Side-chain changes in a minibinder for molybdopterin synthase

The binder covers a surface of the bacterial molybdopterin synthase catalytic subunit where strands, loops and helices meet, and where two tryptophans and a tyrosine lie alongside several charged side chains. All structures and effects described here are computed rather than measured, with each effect reflecting how a model rates the predicted interface.

Target sequence: MKSDQAAAKPKKKNLIDGPITAAKMATLVEKHQPKTGIGAHSLFMGQVRADEVDGVKVTSITYSAYNALAEKTILEIREEAFVKFDLSCLHVYHSVGEVKVGEMSLLVMVSSAHRAPCFPSLEWIVEACKERLPIWKQENLEDGSHRWIGDKPAF

Starting minibinder, 91 residues: SDEYSAERAAEFQGMNPAEVFQKVFDDAVAEADEASKGMGKKAARKERKKVYRKRRKKRIKFFVKNLDKYAGALSEEFLERLFKVGERAAQ

The predicted pose of the binder on its target:
Amino acid sequence: MKSDQAAAKPKKKNLIDGPITAAKMATLVEKHQPKTGIGAHSLFMGQVRADEVDGVKVTSITYSAYNALAEKTILEIREEAFVKFDLSCLHVYHSVGEVKVGEMSLLVMVSSAHRAPCFPSLEWIVEACKERLPIWKQENLEDGSHRWIGDKPAF
Amino acid sequence: SDEYSAERAAEFQGMNPAEVFQKVFDDAVAEADEASKGMGKKAARKERKKVYRKRRKKRIKFFVKNLDKYAGALSEEFLERLFKVGERAAQ
């Protein structure tokens, strides 16, 4: 039975088509309630801002990813985080495709028995994603134009 | 000849930066695969690392020089980080 599944590969586990919803975040938090060894969670939510480019406002960002490499890199970041910090759980989700202004494009949740590792680990993980994920963003502007952003700023 | 010449750059027409990076990186993996063909696991890993290191700077410079329509998306520093991460993950 289990060997039959070895031929199928999951498409995306950490990359989410479209915006990450508040309902997904709420469900994720509720899922951890039975894990009674956890005493702390920390969460980071990256939201799309209505920045201006030459007087024209951003209306959405389209994220493009090298999906296979992004998934592998998130797993590597996860493994490193568990070595560096005393964590119970770690979840990373990043959007691909279009995310409108005000919507969420990144969700990171870290859980640990006590609060001390929860703070520094969250910062470390978010920065590692920014520095290492093969994800590019195209800002779509209200006049119908667009531009690509090379370096990924803080989400 | 330079595998990333101006004529080769035309093959990237219509691609976004992620697609261009993927194509260039997949080419690097294919080159590493060919160079390490028939080797044992440890020897293959060593040979792949050597191939990646040898060509990385040329690939980055080709990106920056020939794909400037993505200005700001293709900094050498960012591309170097991504190639190193990908090469490590591919081993």
């Amino acid at each position: 039975m289990k060997s039959d599944q070895a031929a199928a590969k999951p498409k995306k586990k950490n990359l989410i088509d479209g915006p990450i919803t508040a309902a997904k975040m709420a469900t994720l938090v509720e899922k951890h309630q039975p894990k009674t060894g956890i005493g702390a969670h920390s969460l980071f939510m990256g939201q799309v801002r209505a920045d201006e480019v030459d007087g024209v406002k951003v209306t959405s960002i389209t994220y493009s990813a090298y999906n296979a490499l992004a998934e592998k890199t998130i797993l590597e970041i996860r493994e490193e985080a568990f070595v560096k910090f005393d964590l119970s759980c770690l979840h990373v989700y990043h959007s691909v495709g279009e995310v409108k202004v005000g919507e969420m494009s990144l969700l990171v949740m870290v859980s640990s028995a006590h609060r001390a590792p929860c703070f520094p680990s969250l910062e470390w993980i978010v920065e590692a994603c920014k520095e290492r994920l093969p994800i590019w963003k195209q800002e779509n502007l209200e006049d119908g134009s667009h531009r690509w952003i090379g370096d990924k700023p803080a989400f | 000849s330079d595998e990333y010449s101006a004529e080769r750059a035309a093959e990237f027409q219509g691609m976004n930066p992620a697609e261009v990076f993927q194509k260039v990186f997949d080419d690097a993996v294919a080159e590493a695969d060919e160079a390490s063909k028939g080797m044992g696991k440890k020897a293959a890993r060593k040979e792949r690392k050597k191939v990646y290191r040898k060509r990385r700077k040329k690939r980055i410079k080709f990106f920056v020089k020939n794909l400037d329509k993505y200005a700001g998306a293709l900094s050498e520093e960012f591309l170097e980080r991504l190639f190193k991460v990908g090469e490590r993950a591919a081993q």

The binder meets the target mainly through its second and fourth helices. Each candidate is made from the current lead, initially the starting design, and compared with it. Residues belong to the binder unless identified as the target's.

1. Problem: What happens when F25M in helix 2, A71L in a loop and V85P in helix 4 are made together? Solution: Predicted binding is far weaker. In the current lead, Phe25 rests against target Tyr66, Ala71 grazes target Trp148, and Val85 meets target Thr73 and Arg132. The candidate cannot be placed reliably on the target. Proline may disrupt helix 4, but the effects of the three changes cannot be separated.

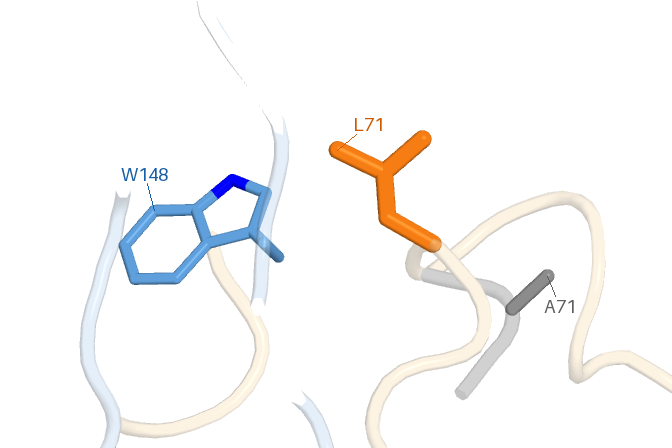
A71L near target Trp148, with the candidate laid onto the earlier pose; in close-ups the old side chain is gray, the new one orange and target residues blue. In every panel, a dashed line is a polar contact in that particular model; only those that persist from model to model count as bonds in the text.

2. Problem: How does the design fare with N16G in a loop, F21M in helix 2 and G86N in helix 4? Solution: It scores far below the current lead. Asn16 originally hydrogen-bonds to target Ser64 and touches target Trp148, Phe21 sits among target Tyr66, Leu69 and Trp136, and Gly86 just reaches target Leu69. No dependable arrangement emerges for the candidate. Losing the aromatic ring is one plausible cause, though any of the changes could contribute.

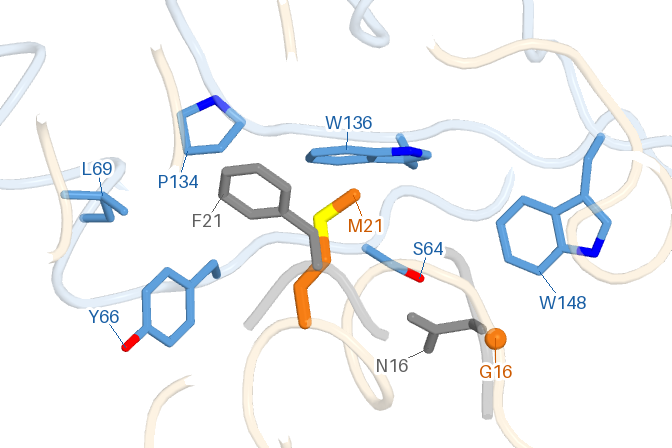
F21M and N16G, with target Ser64, Tyr66, Leu69, Trp136 and Trp148.

3. Problem: What does L82M in helix 4 do? Solution: Predicted affinity rises, and this candidate becomes the current lead. Leu82 lies against target Arg132, Pro134 and Trp136. Methionine keeps those neighbours and also reaches target Leu133, which suggests that its longer, flexible nonpolar chain follows this stretch of the target more closely.

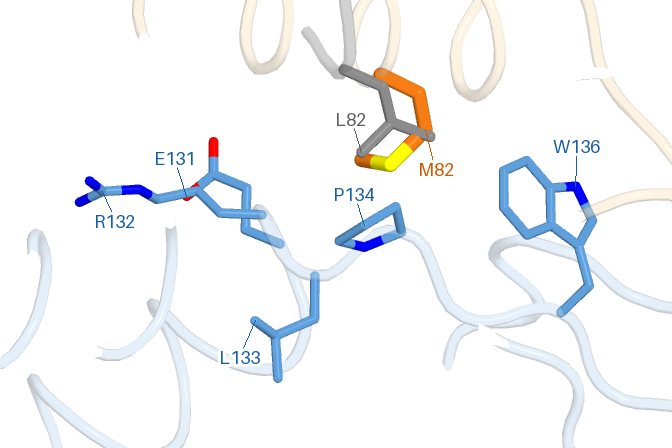
L82M beside target Arg132, Leu133, Pro134 and Trp136.

4. Problem: What is the effect of D26Y in helix 2? Solution: Predicted affinity falls sharply. Asp26 forms a hydrogen bond with target Tyr66, whereas the tyrosine version has no trustworthy modelled position. A small carboxylate is a good partner for a tyrosine hydroxyl, and a bulky ring probably cannot reproduce that geometry.

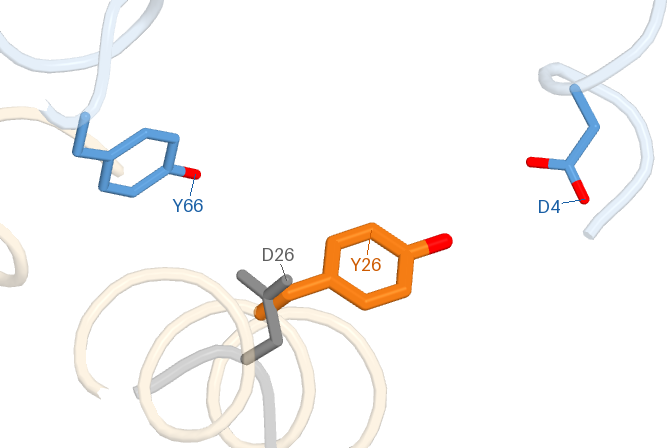
D26Y with target Asp4 and Tyr66.

5. Problem: How does A18L in helix 2 compare with the current lead? Solution: The candidate scores far below it. The methyl group of Ala18 nestles against target Ser64, Ala65 and Trp136, and with leucine the binder's placement becomes uncertain. The helix probably approaches the target's strands too closely here to admit a larger side chain.

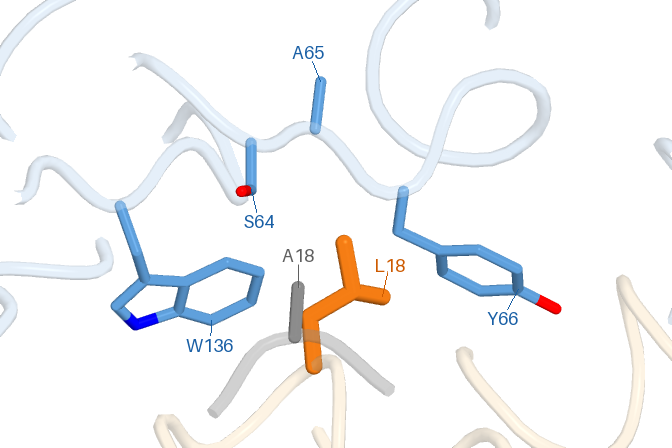
A18L among target Ser64, Ala65, Tyr66 and Trp136.

6. Problem: What follows from L79N in helix 4? Solution: Predicted binding is much weaker. Leu79 only brushes target Trp136, so its direct contact does little to explain why the candidate yields no reliable complex. The leucine may support the binder's own fold, a job less suited to asparagine, which is polar and a poor helix former.

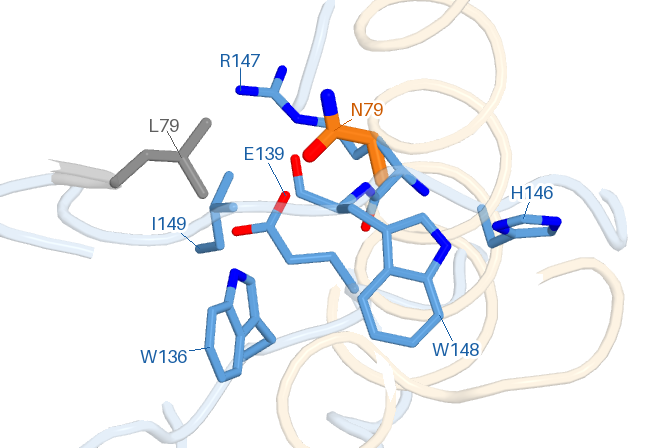
L79N, with the candidate laid onto the earlier pose, near target Trp136, Trp148 and Ile149.

7. Problem: What happens with A89V in helix 4? Solution: Predicted binding is stronger, and Val89 joins Met82 in the current lead. Ala89 touches target Lys72 and makes a backbone hydrogen bond to it. Valine lacks that bond but contacts target Leu69, Lys72 and Glu76, while Phe21 regains contact with target Leu69 and Arg88 settles against target Glu76. The extra nonpolar bulk appears to fill available space along the target helix.

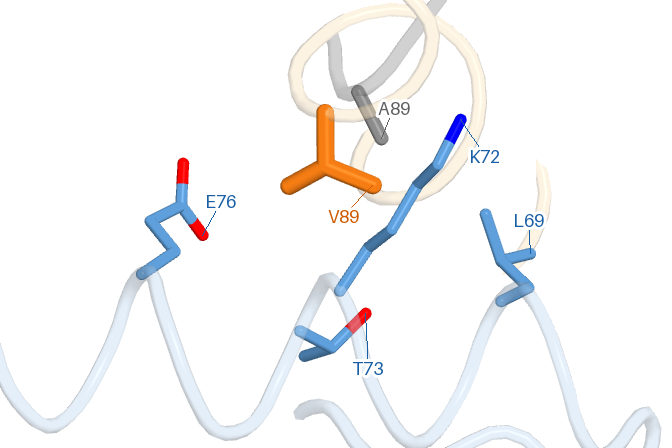
A89V facing target Leu69, Lys72, Thr73 and Glu76.

8. Problem: How does the design respond to F25S in helix 2? Solution: Its predicted affinity falls steeply. Phe25 now spans target Tyr66 and Leu69, and the serine candidate has no well-defined placement. A short polar side chain presumably cannot cover this aromatic and aliphatic patch as a phenyl ring does.

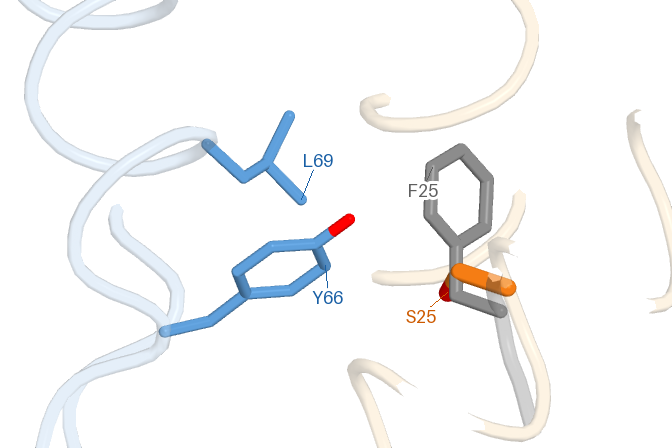
F25S with target Tyr66 and Leu69.

9. Problem: What comes of combining D26P in helix 2 with F78M and R88K in helix 4? Solution: The combination scores far below the current lead. Pro26 gives up the hydrogen bond to target Tyr66, Lys88 loses the arginine's salt bridge to target Glu76, and residue 78 moves from target Trp136 and Asp151 to target Pro134. The whole binder shifts, bringing Arg81 to target Leu69 and Thr73 and near the like charge of target Lys72. Ala18 leaves target Ser64 and Ala65, and Phe21 leaves target Leu69. Proline may distort helix 2, but no change is isolated.

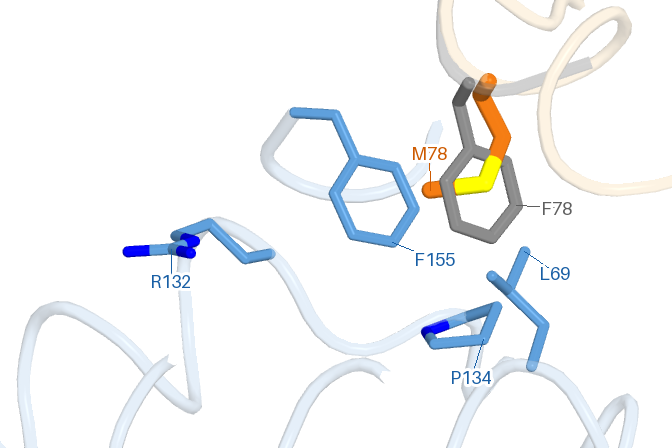
F78M, with the old binder laid onto the new pose, near target Leu69, Arg132, Pro134 and Phe155.

10. Problem: What does the loop change L74E do? Solution: Predicted binding is about the same, and the current lead keeps its leucine. Leu74 leans on target Trp136, whereas glutamate only skims target Asp151 and Lys152. Phe25 also loses contact with target Tyr66. The contacts do not explain why these losses cost so little, although a loop may let a charged side chain turn toward water.

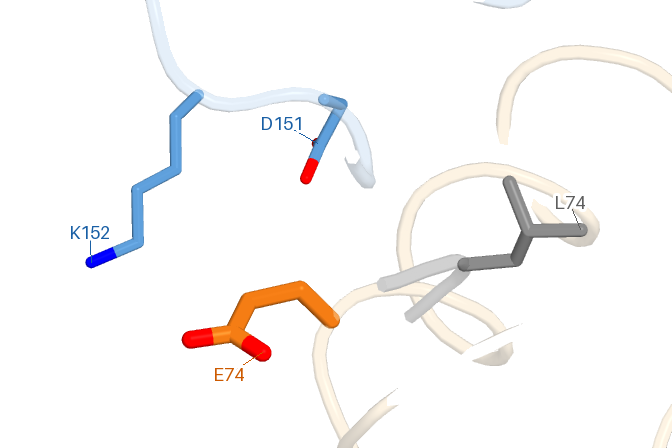
L74E, with the old binder laid onto the new pose, beside target Asp151 and Lys152.

11. Problem: Where does A18V in helix 2 leave the design? Solution: It scores far below the current lead. Valine retains alanine's contacts with target Ser64 and Trp136 but loses target Ala65. Also gone are the hydrogen bond from Asn16 to target Ser64, the salt bridge from Arg81 to target Glu131, and the contact of Val89 with target Glu76. Taken with A18L, this suggests that even modest added bulk here unsettles the wider interface.

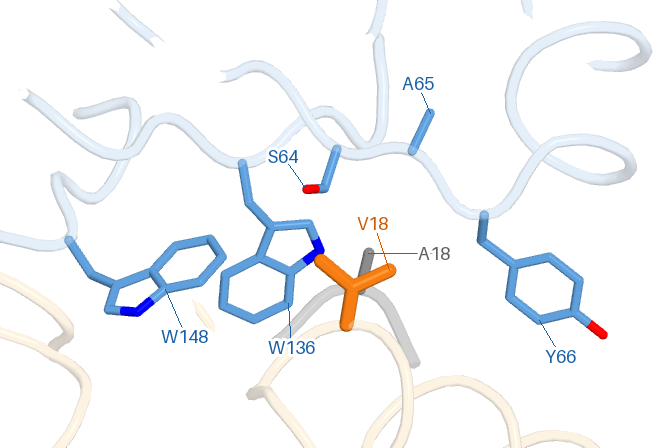
A18V with target Ser64, Ala65, Tyr66, Trp136 and Trp148.

12. Problem: What is the result of F21Q in helix 2? Solution: Binding is predicted to be far weaker. Phe21 lies between target Tyr66, Leu69 and Trp136, and with glutamine the complex cannot be modelled with confidence. A polar amide is probably a poor substitute in this largely nonpolar site. The earlier candidate containing F21M is also consistent with a need for the ring.

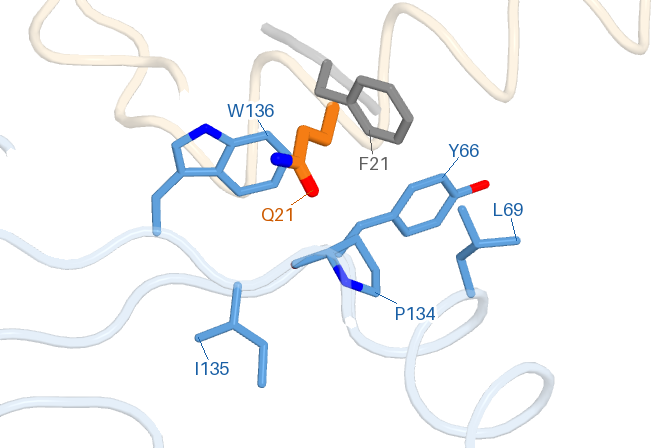
F21Q, with the candidate laid onto the earlier pose, among target Tyr66, Leu69, Pro134 and Trp136.

13. Problem: How do N16V in a loop, A18V in helix 2 and A90T in helix 4 fare together? Solution: Predicted affinity falls a long way. In the current lead, Asn16 engages target Ser64 and Trp148, Ala18 fits against target Ser64, Ala65 and Trp136, and Ala90 has no lasting partner. The candidate's placement is too uncertain to assign contacts. A18V alone causes a large predicted loss, so little can be inferred about the other two changes.

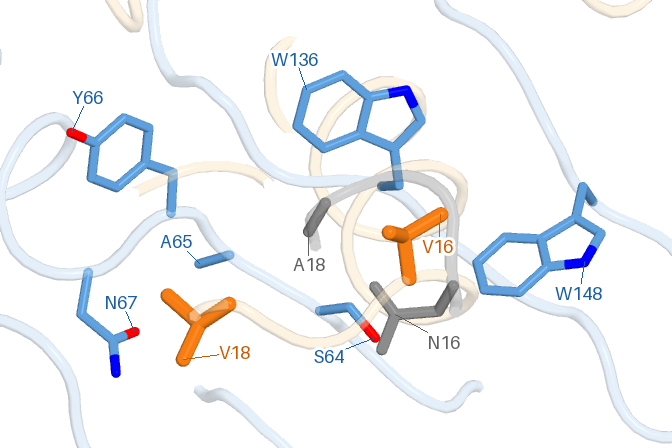
A18V and N16V, with the candidate laid onto the earlier pose, near target Ser64, Ala65, Trp136 and Trp148.

14. Problem: What happens with F25Y in helix 2? Solution: Predicted binding is much weaker. Phenylalanine contacts target Tyr66 and Leu69, while tyrosine keeps only the former. Farther away, Arg88 and Val89 no longer nestle against target Glu76. The added hydroxyl may be awkward to accommodate beside this mostly nonpolar patch.

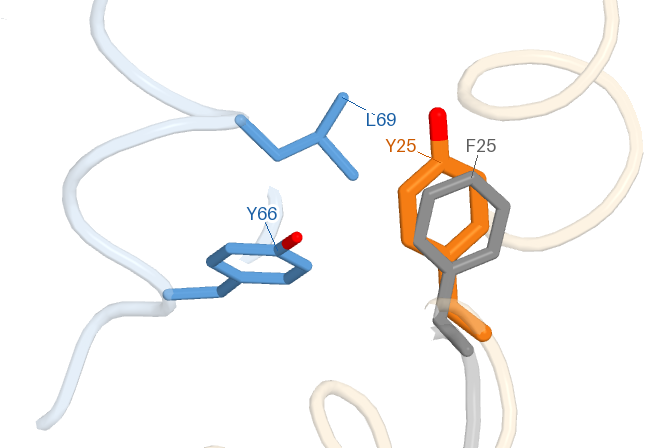
F25Y beside target Tyr66 and Leu69.

15. Problem: What do E77A, F78R and the reversion M82L, all in helix 4, do together? Solution: The candidate scores above the current lead and replaces it, with Val89 retained. Residue 77 has no persistent target partner in either form, and Leu82 gives up methionine's contact with target Leu133. Where Phe78 rests on target Trp136 and Asp151, Arg78 lies along target Glu131 and Asp151 and hydrogen-bonds to the backbone of target Lys130 and Glu131. In the nearby binder loop, Ala73 gains backbone-to-backbone hydrogen bonds with target Asp151 and Lys152, and the Ser75 backbone bonds to target Asp151. Hydrogen bonds from Asn16 to target Ser64 and from Arg81 to the backbone of target Glu131 are lost. Arginine plausibly suits the exposed carbonyls at the end of a target helix, but the gain can be credited only to the three changes together.

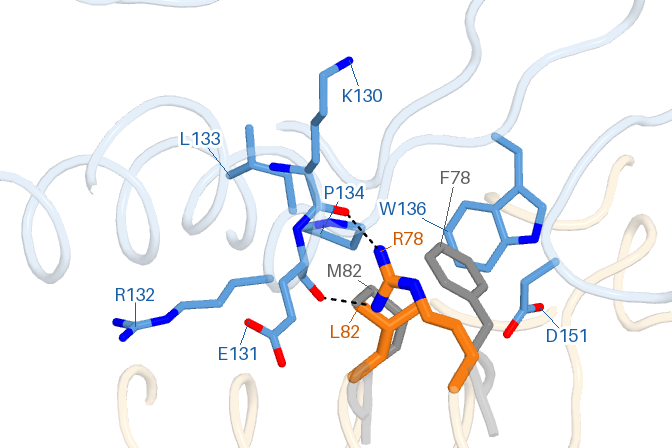
F78R and M82L with target Lys130, Glu131, Arg132, Pro134, Trp136 and Asp151.

16. Problem: How does F25Y fare when made on this new current lead? Solution: Predicted affinity falls, though less than it does in candidate 14. Both rings contact target Tyr66 and Leu69 this time, so the contacts do not account for the loss. A cost for partly burying the hydroxyl would fit both results.

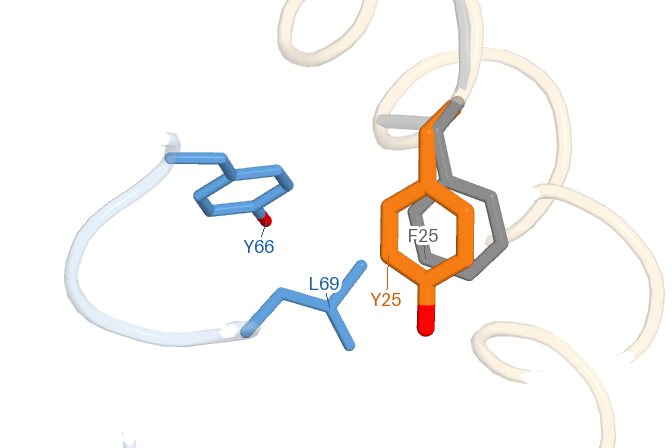
F25Y with target Tyr66 and Leu69.

17. Problem: What is the effect of R88M in helix 4? Solution: Predicted binding is weaker. Arg88 lies against target Glu76 and forms a salt bridge with it, despite being close to the positive target Arg132. Methionine finds no consistent partner, and Ala73 loses its contact with target Ile149 and its backbone bond to target Lys152. The salt bridge seems to be worth more than relief from the nearby repulsion.

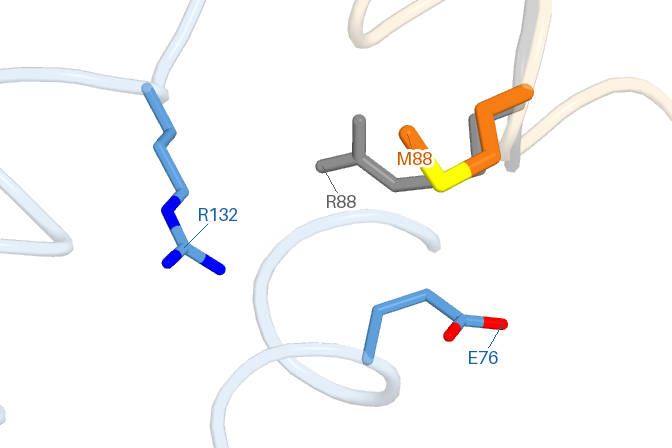
R88M near target Glu76 and Arg132.

18. Problem: What does V85R in helix 4 do? Solution: This candidate scores below the current lead. Both side chains touch target Arg132, but arginine brings a positive charge close to it. Contacts also lapse between Phe25 and target Leu69, Ala73 and target Ile149, and Arg88 and target Glu76. Charge repulsion and added bulk are likely contributors.

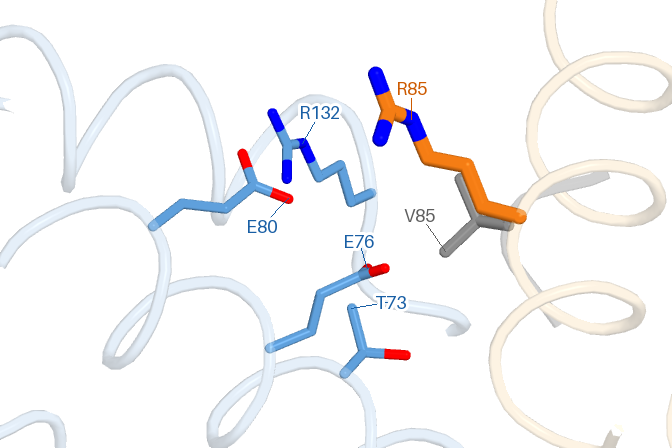
V85R with target Thr73, Glu76, Glu80 and Arg132.

The best design overall is candidate 15, which differs from the start by E77A, F78R and A89V. Its predicted binding is far stronger than that of the starting design, and its interface is modelled with confidence.

Final sequence: SDEYSAERAAEFQGMNPAEVFQKVFDDAVAEADEASKGMGKKAARKERKKVYRKRRKKRIKFFVKNLDKYAGALSEARLERLFKVGERVAQ

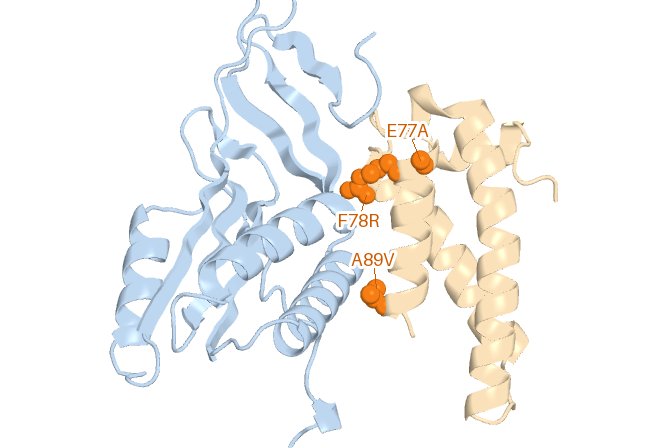
The whole final complex, with the target in pale blue, the binder in pale orange and the side chains that differ from the start as orange spheres.

On helix 2, the predictions favor a close fit around target Tyr66, Leu69 and Trp136. That means a small alanine at position 18, phenylalanines at 21 and 25, and an aspartate at 26 to hydrogen-bond with target Tyr66.

On helix 4, they favor nonpolar side chains interspersed with well-placed arginines. Leucine or methionine at 82 covers target Pro134 and Trp136, valine at 85 sits beside target Arg132, and valine at 89 fills space along the target helix, where Arg88 pairs with target Glu76. Arg78 reaching the backbone of target Lys130 and Glu131 belongs to the favored combination, as do hydrogen bonds from the loop at Ala73 and Ser75 to the target loop bearing Asp151, although their separate contributions are unknown. Position 74 tolerates glutamate in the one setting tried.

The predictions argue against extra bulk at 18, polar replacements at 21, 25 or 79, tyrosine at 26, arginine at 85 and loss of the salt bridge at 88. Prolines in the contacting helices also look risky, though they appear here only alongside other changes.